Target, a DUF4248 domain-containing protein from Bacteroides: MEDNCSDFRVRAYGKADLALLYNPGMCPREALRTLTRWILRNERLCTELLNLGYRKSCKILTPLEVGVITRHLGEP

Starting binder, a 116-residue nanobody: QVQLQESGGGLVQAGGSLRLSCVASGRSISDSALVWFRQAPGKERKFVAAIDDGETYYAESVKGRFTISRDNAKNTVHLQMNSLKPEDTAVYYCHSEDSDTDRPYWGKGTQVTVSS

Predicted starting complex, target first:
Amino acid sequence: MEDNCSDFRVRAYGKADLALLYNPGMCPREALRTLTRWILRNERLCTELLNLGYRKSCKILTPLEVGVITRHLGEP
Amino acid sequence: QVQLQESGGGLVQAGGSLRLSCVASGRSISDSALVWFRQAPGKERKFVAAIDDGETYYAESVKGRFTISRDNAKNTVHLQMNSLKPEDTAVYYCHSEDSDTDRPYWGKGTQVTVSS
Repeated sequence: MEDNCSDFRVRAYGKADLALLYNPGMCPREALRTLTRWILRNERLCTELLNLGYRKSCKILTPLEVGVITRHLGEP
Repeated sequence: QVQLQESGGGLVQAGGSLRLSCVASGRSISDSALVWFRQAPGKERKFVAAIDDGETYYAESVKGRFTISRDNAKNTVHLQMNSLKPEDTAVYYCHSEDSDTDRPYWGKGTQVTVSS
């Protein structure tokens, strides 16, 4: 892959956009479901996101939420 | 669009059981992830259990004692809590992981108190 793919930065992302960074070969719906599954199987990630005020209904993840996700799942 | 109402809490002695319900209105939640969280006094909310597309997930502290299940006929998710311990004392909240909704509802929760 190009070096641009290794240039991930913690910042706000669209939830679908982050999901596609983790799984670029999937359609957006499949990528979102996969990211949700990874979050739900990680109880500490779920707990930390909740305590940040994570809202599934928001389409945008805050920089803090992205930071928590990438700390637990690794950078895409 | 989706409103969630928790119920079924109460006071129970250690070793006892309670069954919590989370009833959804507005839209079907049969395709949605639903998560139970709890918050003990003075502590942060903690993940308890989730159900998504028939798969279930549990915090380590509740595995083997709690069971999450879905009742599509009633648009309801249940949390069966067995072998309750005083450390399970908390307010329990449900939350929908529906990706199509902009309006998460944290509700008032339902109080579970386990006495020794």

The site lay across a helical face of the target and an adjoining loop. On the helices, hydrophobic L40 and L50 sat among charged residues such as R33, R37, R41 and E43, while the loop from G53 to K59 was rich in positive charge. In the starting binder, CDR2 residues A50, D52 and Y57 gathered around target L40, framework residues F37, R45 and W106 met target L50, and CDR3 reached target S57. Residues are numbered sequentially along each chain, without an antibody numbering scheme. All structures and binding effects described here were computed, and none was measured.

The first mutant, V35Q+Y57D+D102N, had a strongly negative predicted effect relative to the starting binder, which remained the working design. Binder Y57 had rested against target L40 and R41, whereas V35 in CDR1 and D102 in CDR3 had only grazed the target. No reliable bound arrangement emerged for the mutant. Aspartate might seem a natural partner for arginine, but it lacks the broad ring with which tyrosine can also cover a leucine.

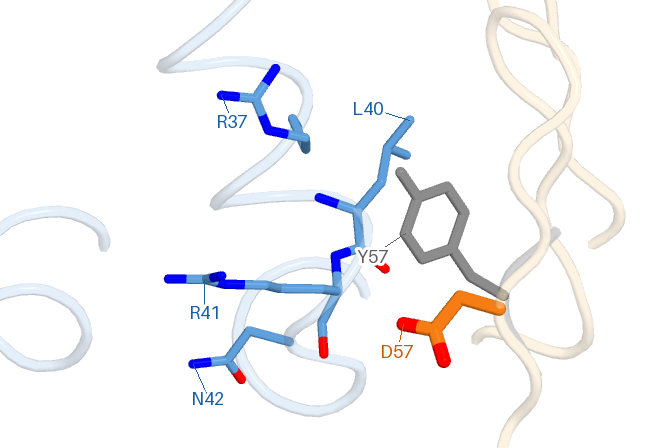
Y57D near target L40 and R41, with the old side chain gray, the new one orange and target residues blue. The close-ups each come from a single predicted structure, whose polar contacts are dashed; the discussion ignores those that don't recur across predictions.

D31E+Y57L was computed to be highly unfavorable. The first mutation lengthened an acidic CDR1 side chain that had brushed target R33, and the second exchanged the ring beside target L40 and R41 for a branched aliphatic group. The mutant could not be placed with confidence, hinting that hydrophobicity alone was insufficient at binder position 57.

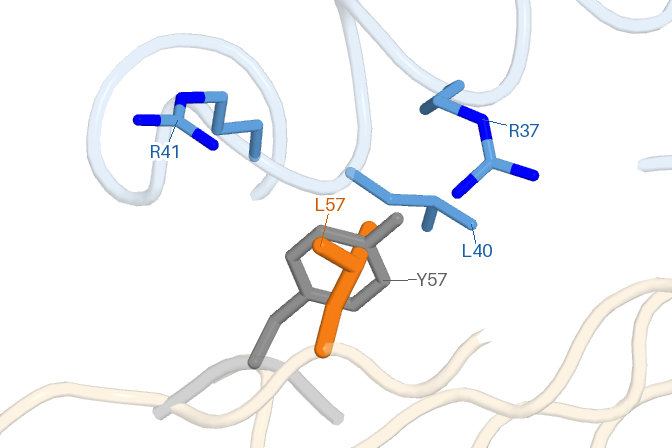
Y57L beside target R37, L40 and R41.

For Y57R+D98T+R103K, the predicted effect was large and negative. In CDR3, D98 had lacked a stable partner and R103 had only skimmed target S57, so Y57 was the main contact altered. Arginine there would have brought positive charge toward target R41, although without a dependable pose, repulsion was only a possible explanation.

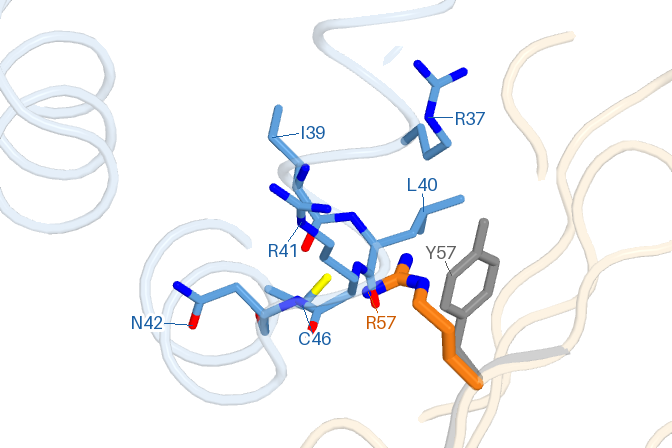
Y57R among target R37, L40, R41 and N42.

E55L+Y57L also came out as strongly unfavorable in the computation. Both leucines entered CDR2, one replacing a glutamate at the fringe of target R37 and the other the tyrosine on target L40 and R41. The binding geometry again became uncertain. Because Y57L had now fared badly with different companions, loss of the tyrosine looked like the common cause.

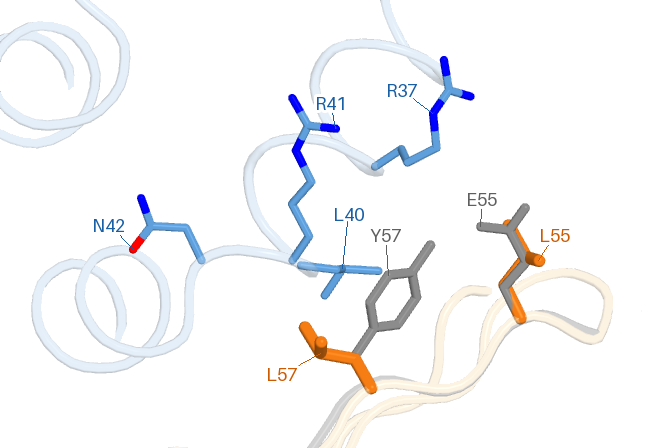
E55L+Y57L with target R37, L40 and R41.

A33P+R103Q+P104A had a positive predicted effect and became the working design. In CDR1, A33 had hardly reached target L40, but P33 lay against target K56. In CDR3, A104 settled onto target R55, which P104 had only brushed, while Q103 stayed peripheral. The binder shifted, bringing its V35 onto target L50 as its R45 and W106 lost their packing there. Proline restricts the backbone, so adding one and removing another may have reshaped both loops, though no single mutation could be credited.

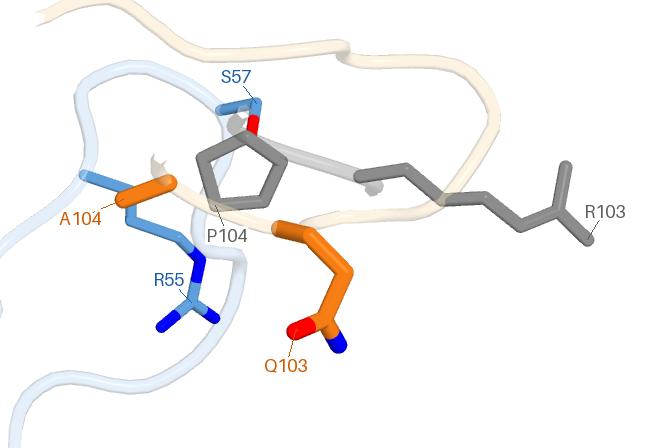
R103Q+P104A next to target R55 and S57.

D31N+P33A+V35L was computed to be far less favorable than the new working design. Within CDR1, D31 had made no lasting contact, but P33 had met target K56 and V35 had met target L50. The mutant had no trustworthy pose. Removing the proline may have loosened the loop, and the larger leucine may have crowded the space that valine had filled.

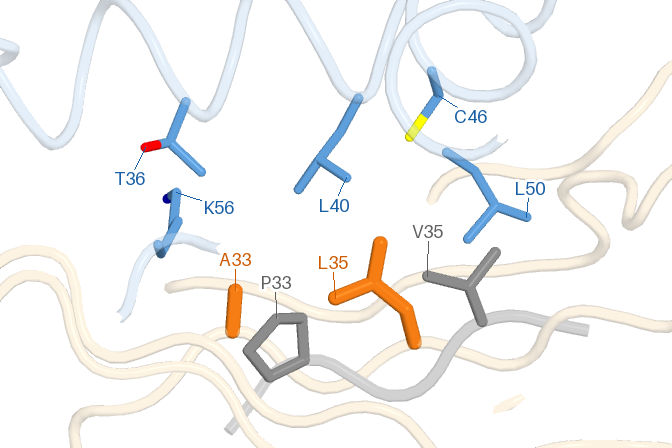
P33A+V35L near target L40, L50 and K56.

The predicted effect of D52G+H95Y+E97S was strongly negative. Binder D52 had touched target L40 and formed a salt bridge with target K56. In CDR3, E97 had hydrogen-bonded to target K56 and S57, while H95 had only grazed target L50. Glycine and serine removed two negative charges facing a basic loop, a plausible reason why no convincing complex was obtained.

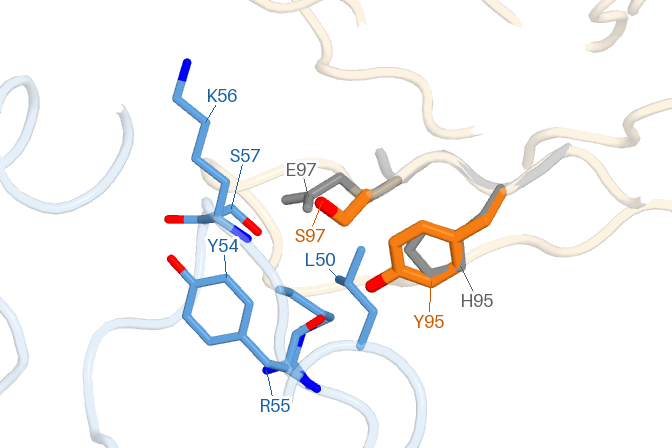
H95Y+E97S with target L50, R55, K56 and S57.

H95F+S99T was computed to be highly favorable, and both mutations were carried forward. Their own contacts explained little: F95 had no steady partner, and T99 lightly touched target K15, C58 and K59 where serine had brushed target S57. The pose shifted, however. Binder R45 regained target L50 and hydrogen-bonded to its backbone, while binder P33 left target K56. In this arrangement, binder E97 formed salt bridges with target K15 and R55, and binder D102 and A104 hydrogen-bonded to the target loop's backbone. The gain may have come from this broader reseating.

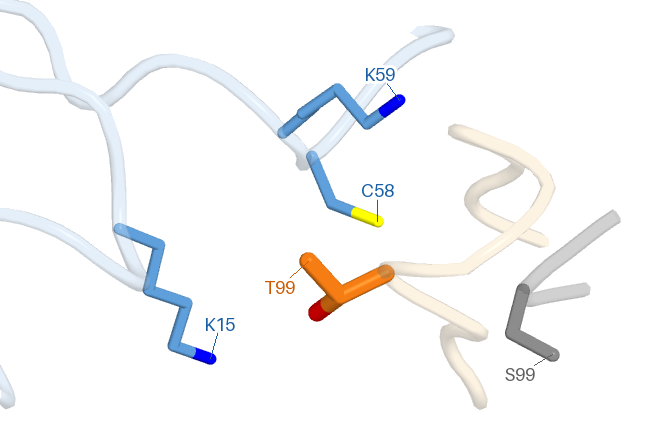
S99T beside target K15, C58 and K59.

Y57D+D102Q+A104L had a large negative predicted effect. Binder D57 still reached target R41 but no longer covered L40, and binder A50 and D52 lost that leucine too. In CDR3, Q102 reached target L32 and rearranged the hydrogen bonds to the loop, while L104 spread from target K56 onto S57 and C58. These additions apparently could not offset the loss of CDR2 packing around target L40.

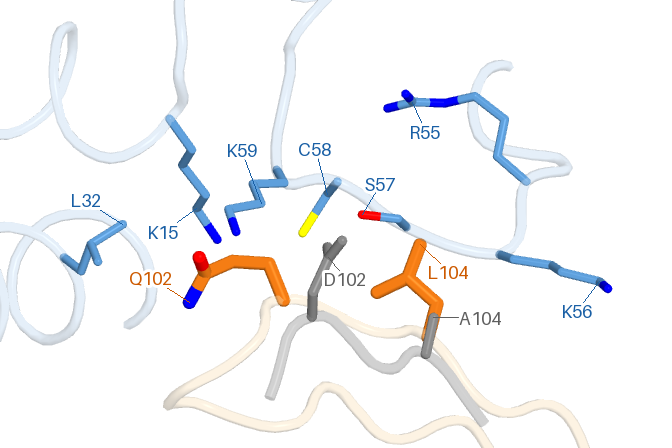
D102Q+A104L along target K56, S57, C58 and K59.

The computation rated P33Y+E55S+T99V as very unfavorable. Binder Y33 pressed against target T36 and L40, which proline had only skimmed. Meanwhile, binder S55 lost a faint contact with target R37, and V99 brushed target L32 instead of the loop. Binder R45 and D102 also lost their hydrogen bonds to the backbone of target L50 and C58, respectively, so filling one space may have disturbed the fit elsewhere.

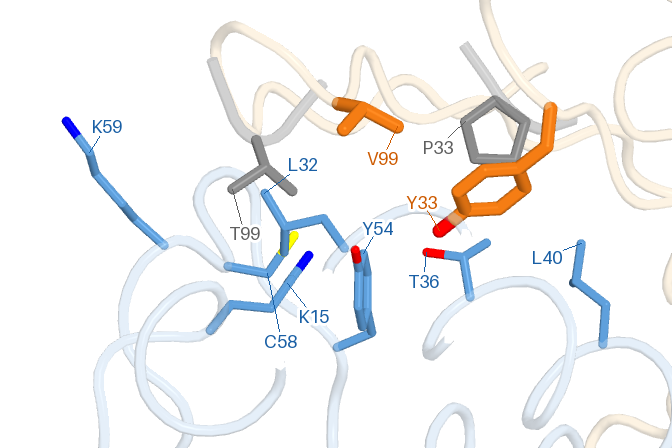
P33Y+T99V near target L32, T36 and L40.

With D52I+E97Y+A104Q, the predicted effect was again strongly negative. Binder I52 extended its packing from target L40 to R37 and R41. However, binder Y97 lay on target T36 and L40, giving up glutamate's salt bridges, and Q104 kept contact with target K56 but lost the backbone hydrogen bond. The pose moved, and the extra hydrophobic contact seemed a poor exchange for the polar interactions of CDR3.

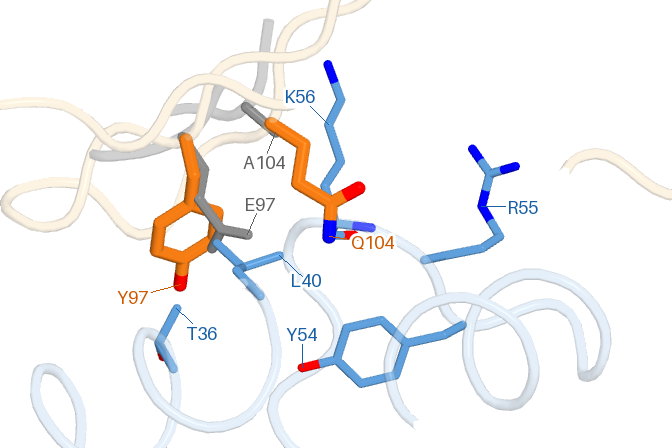
E97Y+A104Q with target T36, L40 and K56.

A50L+Y57M, both in CDR2, was computed to be markedly unfavorable. The new leucine touched target R41 as well as L40, but the methionine held only target R41. The binder shifted, and its framework residues R45 and F47 lost contacts. A larger neighbor and a flexible chain appeared unable to substitute for a small alanine paired with a flat ring.

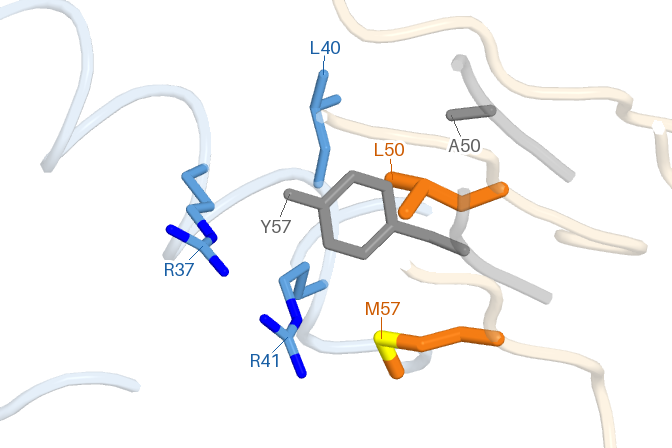
A50L+Y57M beside target R37, L40 and R41.

A large negative effect was predicted for A59L+T99Y. Binder position 59 remained at the margin of target E43, whereas Y99 left threonine's light contacts to lie across target R29, L32, R33 and T36. New salt bridges formed elsewhere, but binder R45 lost its hydrogen bond to target L50, and binder D52 left target L40. The bulky tyrosine may have drawn the interface away from a better fit.

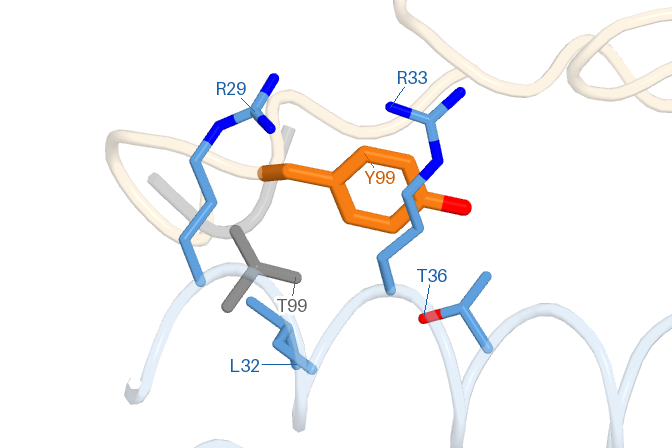
T99Y against target R29, L32, R33 and T36.

D52H+D53F+F95H was computed to be favorable and became the working design. Binder H52 kept target L40 and added T36, while F53 replaced a salt bridge to target R33 with packing against the same residue. An aromatic ring can lie along an arginine's aliphatic stem or flat charged end, which may explain why this exchange was tolerated. Binder R45 also gained contact with target Y54. The restored H95 only grazed target L50, suggesting that phenylalanine had not been essential there.

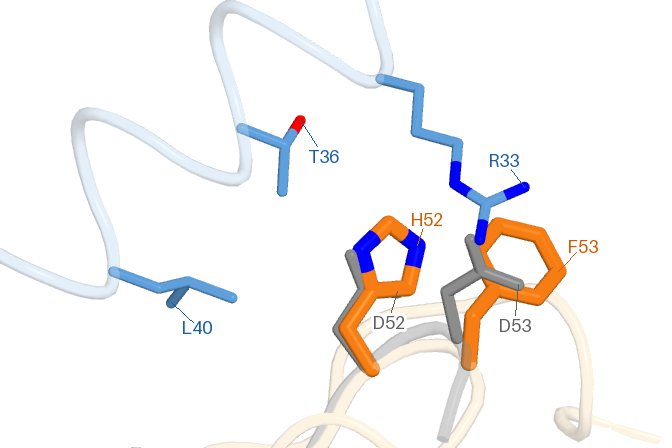
D52H+D53F with target R33, T36 and L40.

Y57D+D102V carried a strongly negative predicted effect. It removed both the ring on target L40 and R41 and the aspartate that had hydrogen-bonded to the backbone of target C58 and K59. Valine's side chain cannot make such bonds. With two separate parts of the interface altered, the mutant had no well-defined placement.

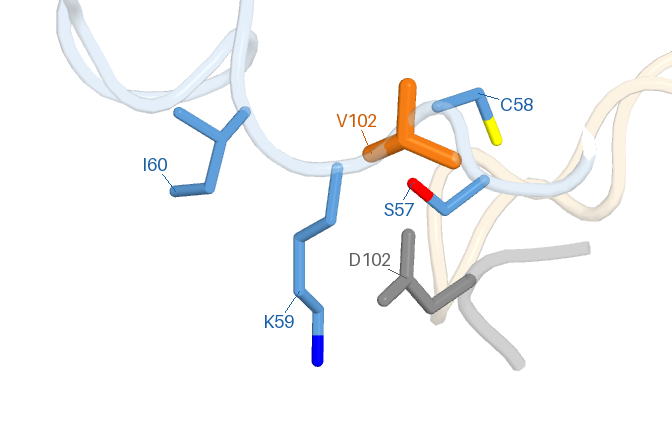
D102V near target S57, C58 and K59.

D98V+D102M+A104Y was computed to be unfavorable. Binder V98 and M102 each hydrogen-bonded to target K59 through their backbones, but the side-chain bonds of D102 were gone. Binder Y104 stretched along target K56 through K59, with its backbone bond moving from target K56 to S57. Binder R45 lost its hold on target L50, so the remodeled CDR3 may have come at the framework's expense.

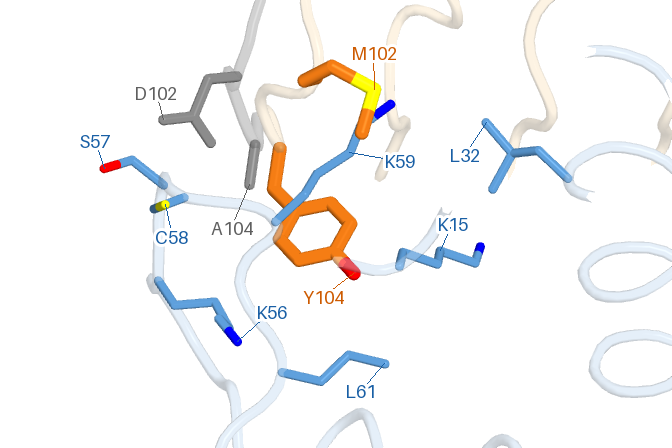
D102M+A104Y along target K56, S57, C58 and K59.

For F53I+E55Q+Y58L, the predicted effect was heavily negative. Of these CDR2 residues, only F53 had made a substantial contact, with target R33; binder E55 had no stable partner, and Y58 had just reached target E43. No reliable pose was found. Loss of the ring at position 53 was a reasonable suspect, although the other mutations could have altered the loop's shape.

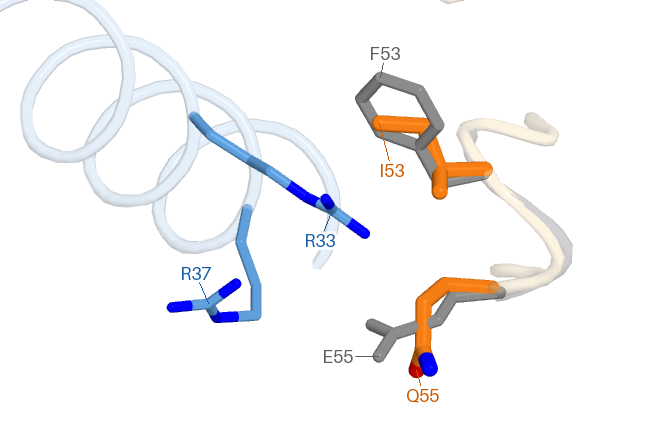
F53I+E55Q beside target R33 and R37.

D98V+D102Y was computed to be roughly neutral, leaving the working design unchanged. Binder V98 had no steady contact, where aspartate had brushed target C58. Binder Y102 lay against target L32, C58 and K59 and made a backbone hydrogen bond with C58. That packing may have compensated for the lost aspartate bonds, suggesting that position 102 did not strictly require a charge.

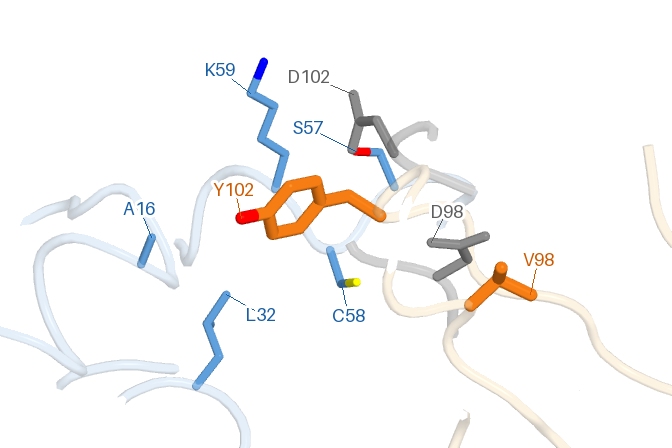
D98V+D102Y near target L32, C58 and K59.

F53M+Y57P+T99W had a large negative predicted effect. It removed the binder's rings from target R33 and from target L40 and R41, and put a very large side chain where threonine had met target K59. Proline could also have distorted the CDR2 backbone. The complex was too uncertain to distinguish among these explanations.

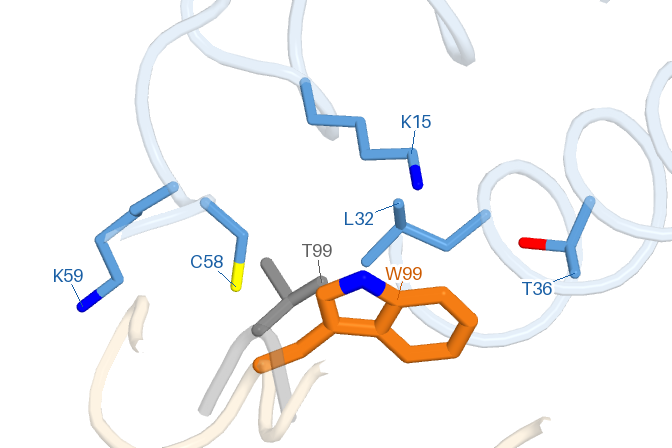
T99W among target K15, L32, C58 and K59.

The best design overall was the one produced by D52H+D53F+F95H. It differed from the start by A33P+D52H+D53F+S99T+R103Q+P104A, and its predicted binding was far more favorable, with a confidently modelled interface.

Its sequence: QVQLQESGGGLVQAGGSLRLSCVASGRSISDSPLVWFRQAPGKERKFVAAIHFGETYYAESVKGRFTISRDNAKNTVHLQMNSLKPEDTAVYYCHSEDTDTDQAYWGKGTQVTVSS

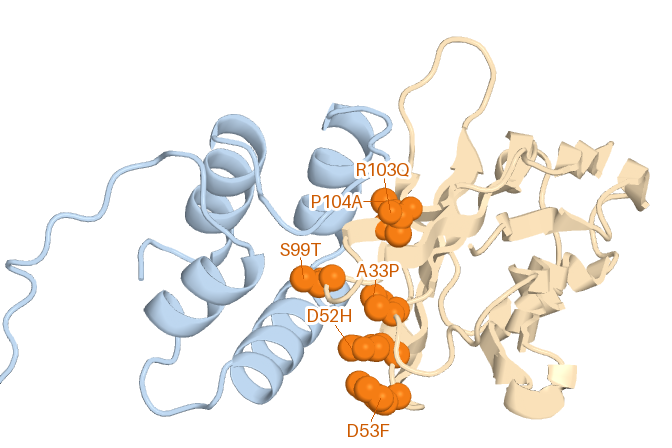
The final complex, with the target pale blue, the binder pale orange and the side chains that differ from the start as orange spheres.

Taken together, the predictions favored a binder that covered the target's helical face with CDR2 rings. The clearest preference was for tyrosine at binder position 57, spanning target L40 and R41. Every mutant with aspartate, leucine, arginine, methionine or proline there fared much worse, though each carried other mutations. The favored arrangement also placed the binder's small A50 on target L40, H52 on target T36 and L40, and F53 on target R33, with CDR1 residue P33 against target T36.

In CDR3, the predictions favored an acidic E97 paired with target K15, a compact T99 beside target K59, and a small A104 whose backbone bonded to target K56. Binder position 102 suited aspartate, and tyrosine did about as well alongside D98V. The unmutated framework completed the interface, with F37 and R45 on target L50, F47 on target E43 and C46, and W106 on target Y54.

The predictions disfavored combinations that removed binder Y57 or E97, put a large aromatic residue at binder position 99, or enlarged position 104. Several unfavorable mutants gained local packing while losing the hydrogen bond from binder R45 to the backbone of target L50, so added bulk appeared most useful when the framework and both CDR2 and CDR3 stayed seated.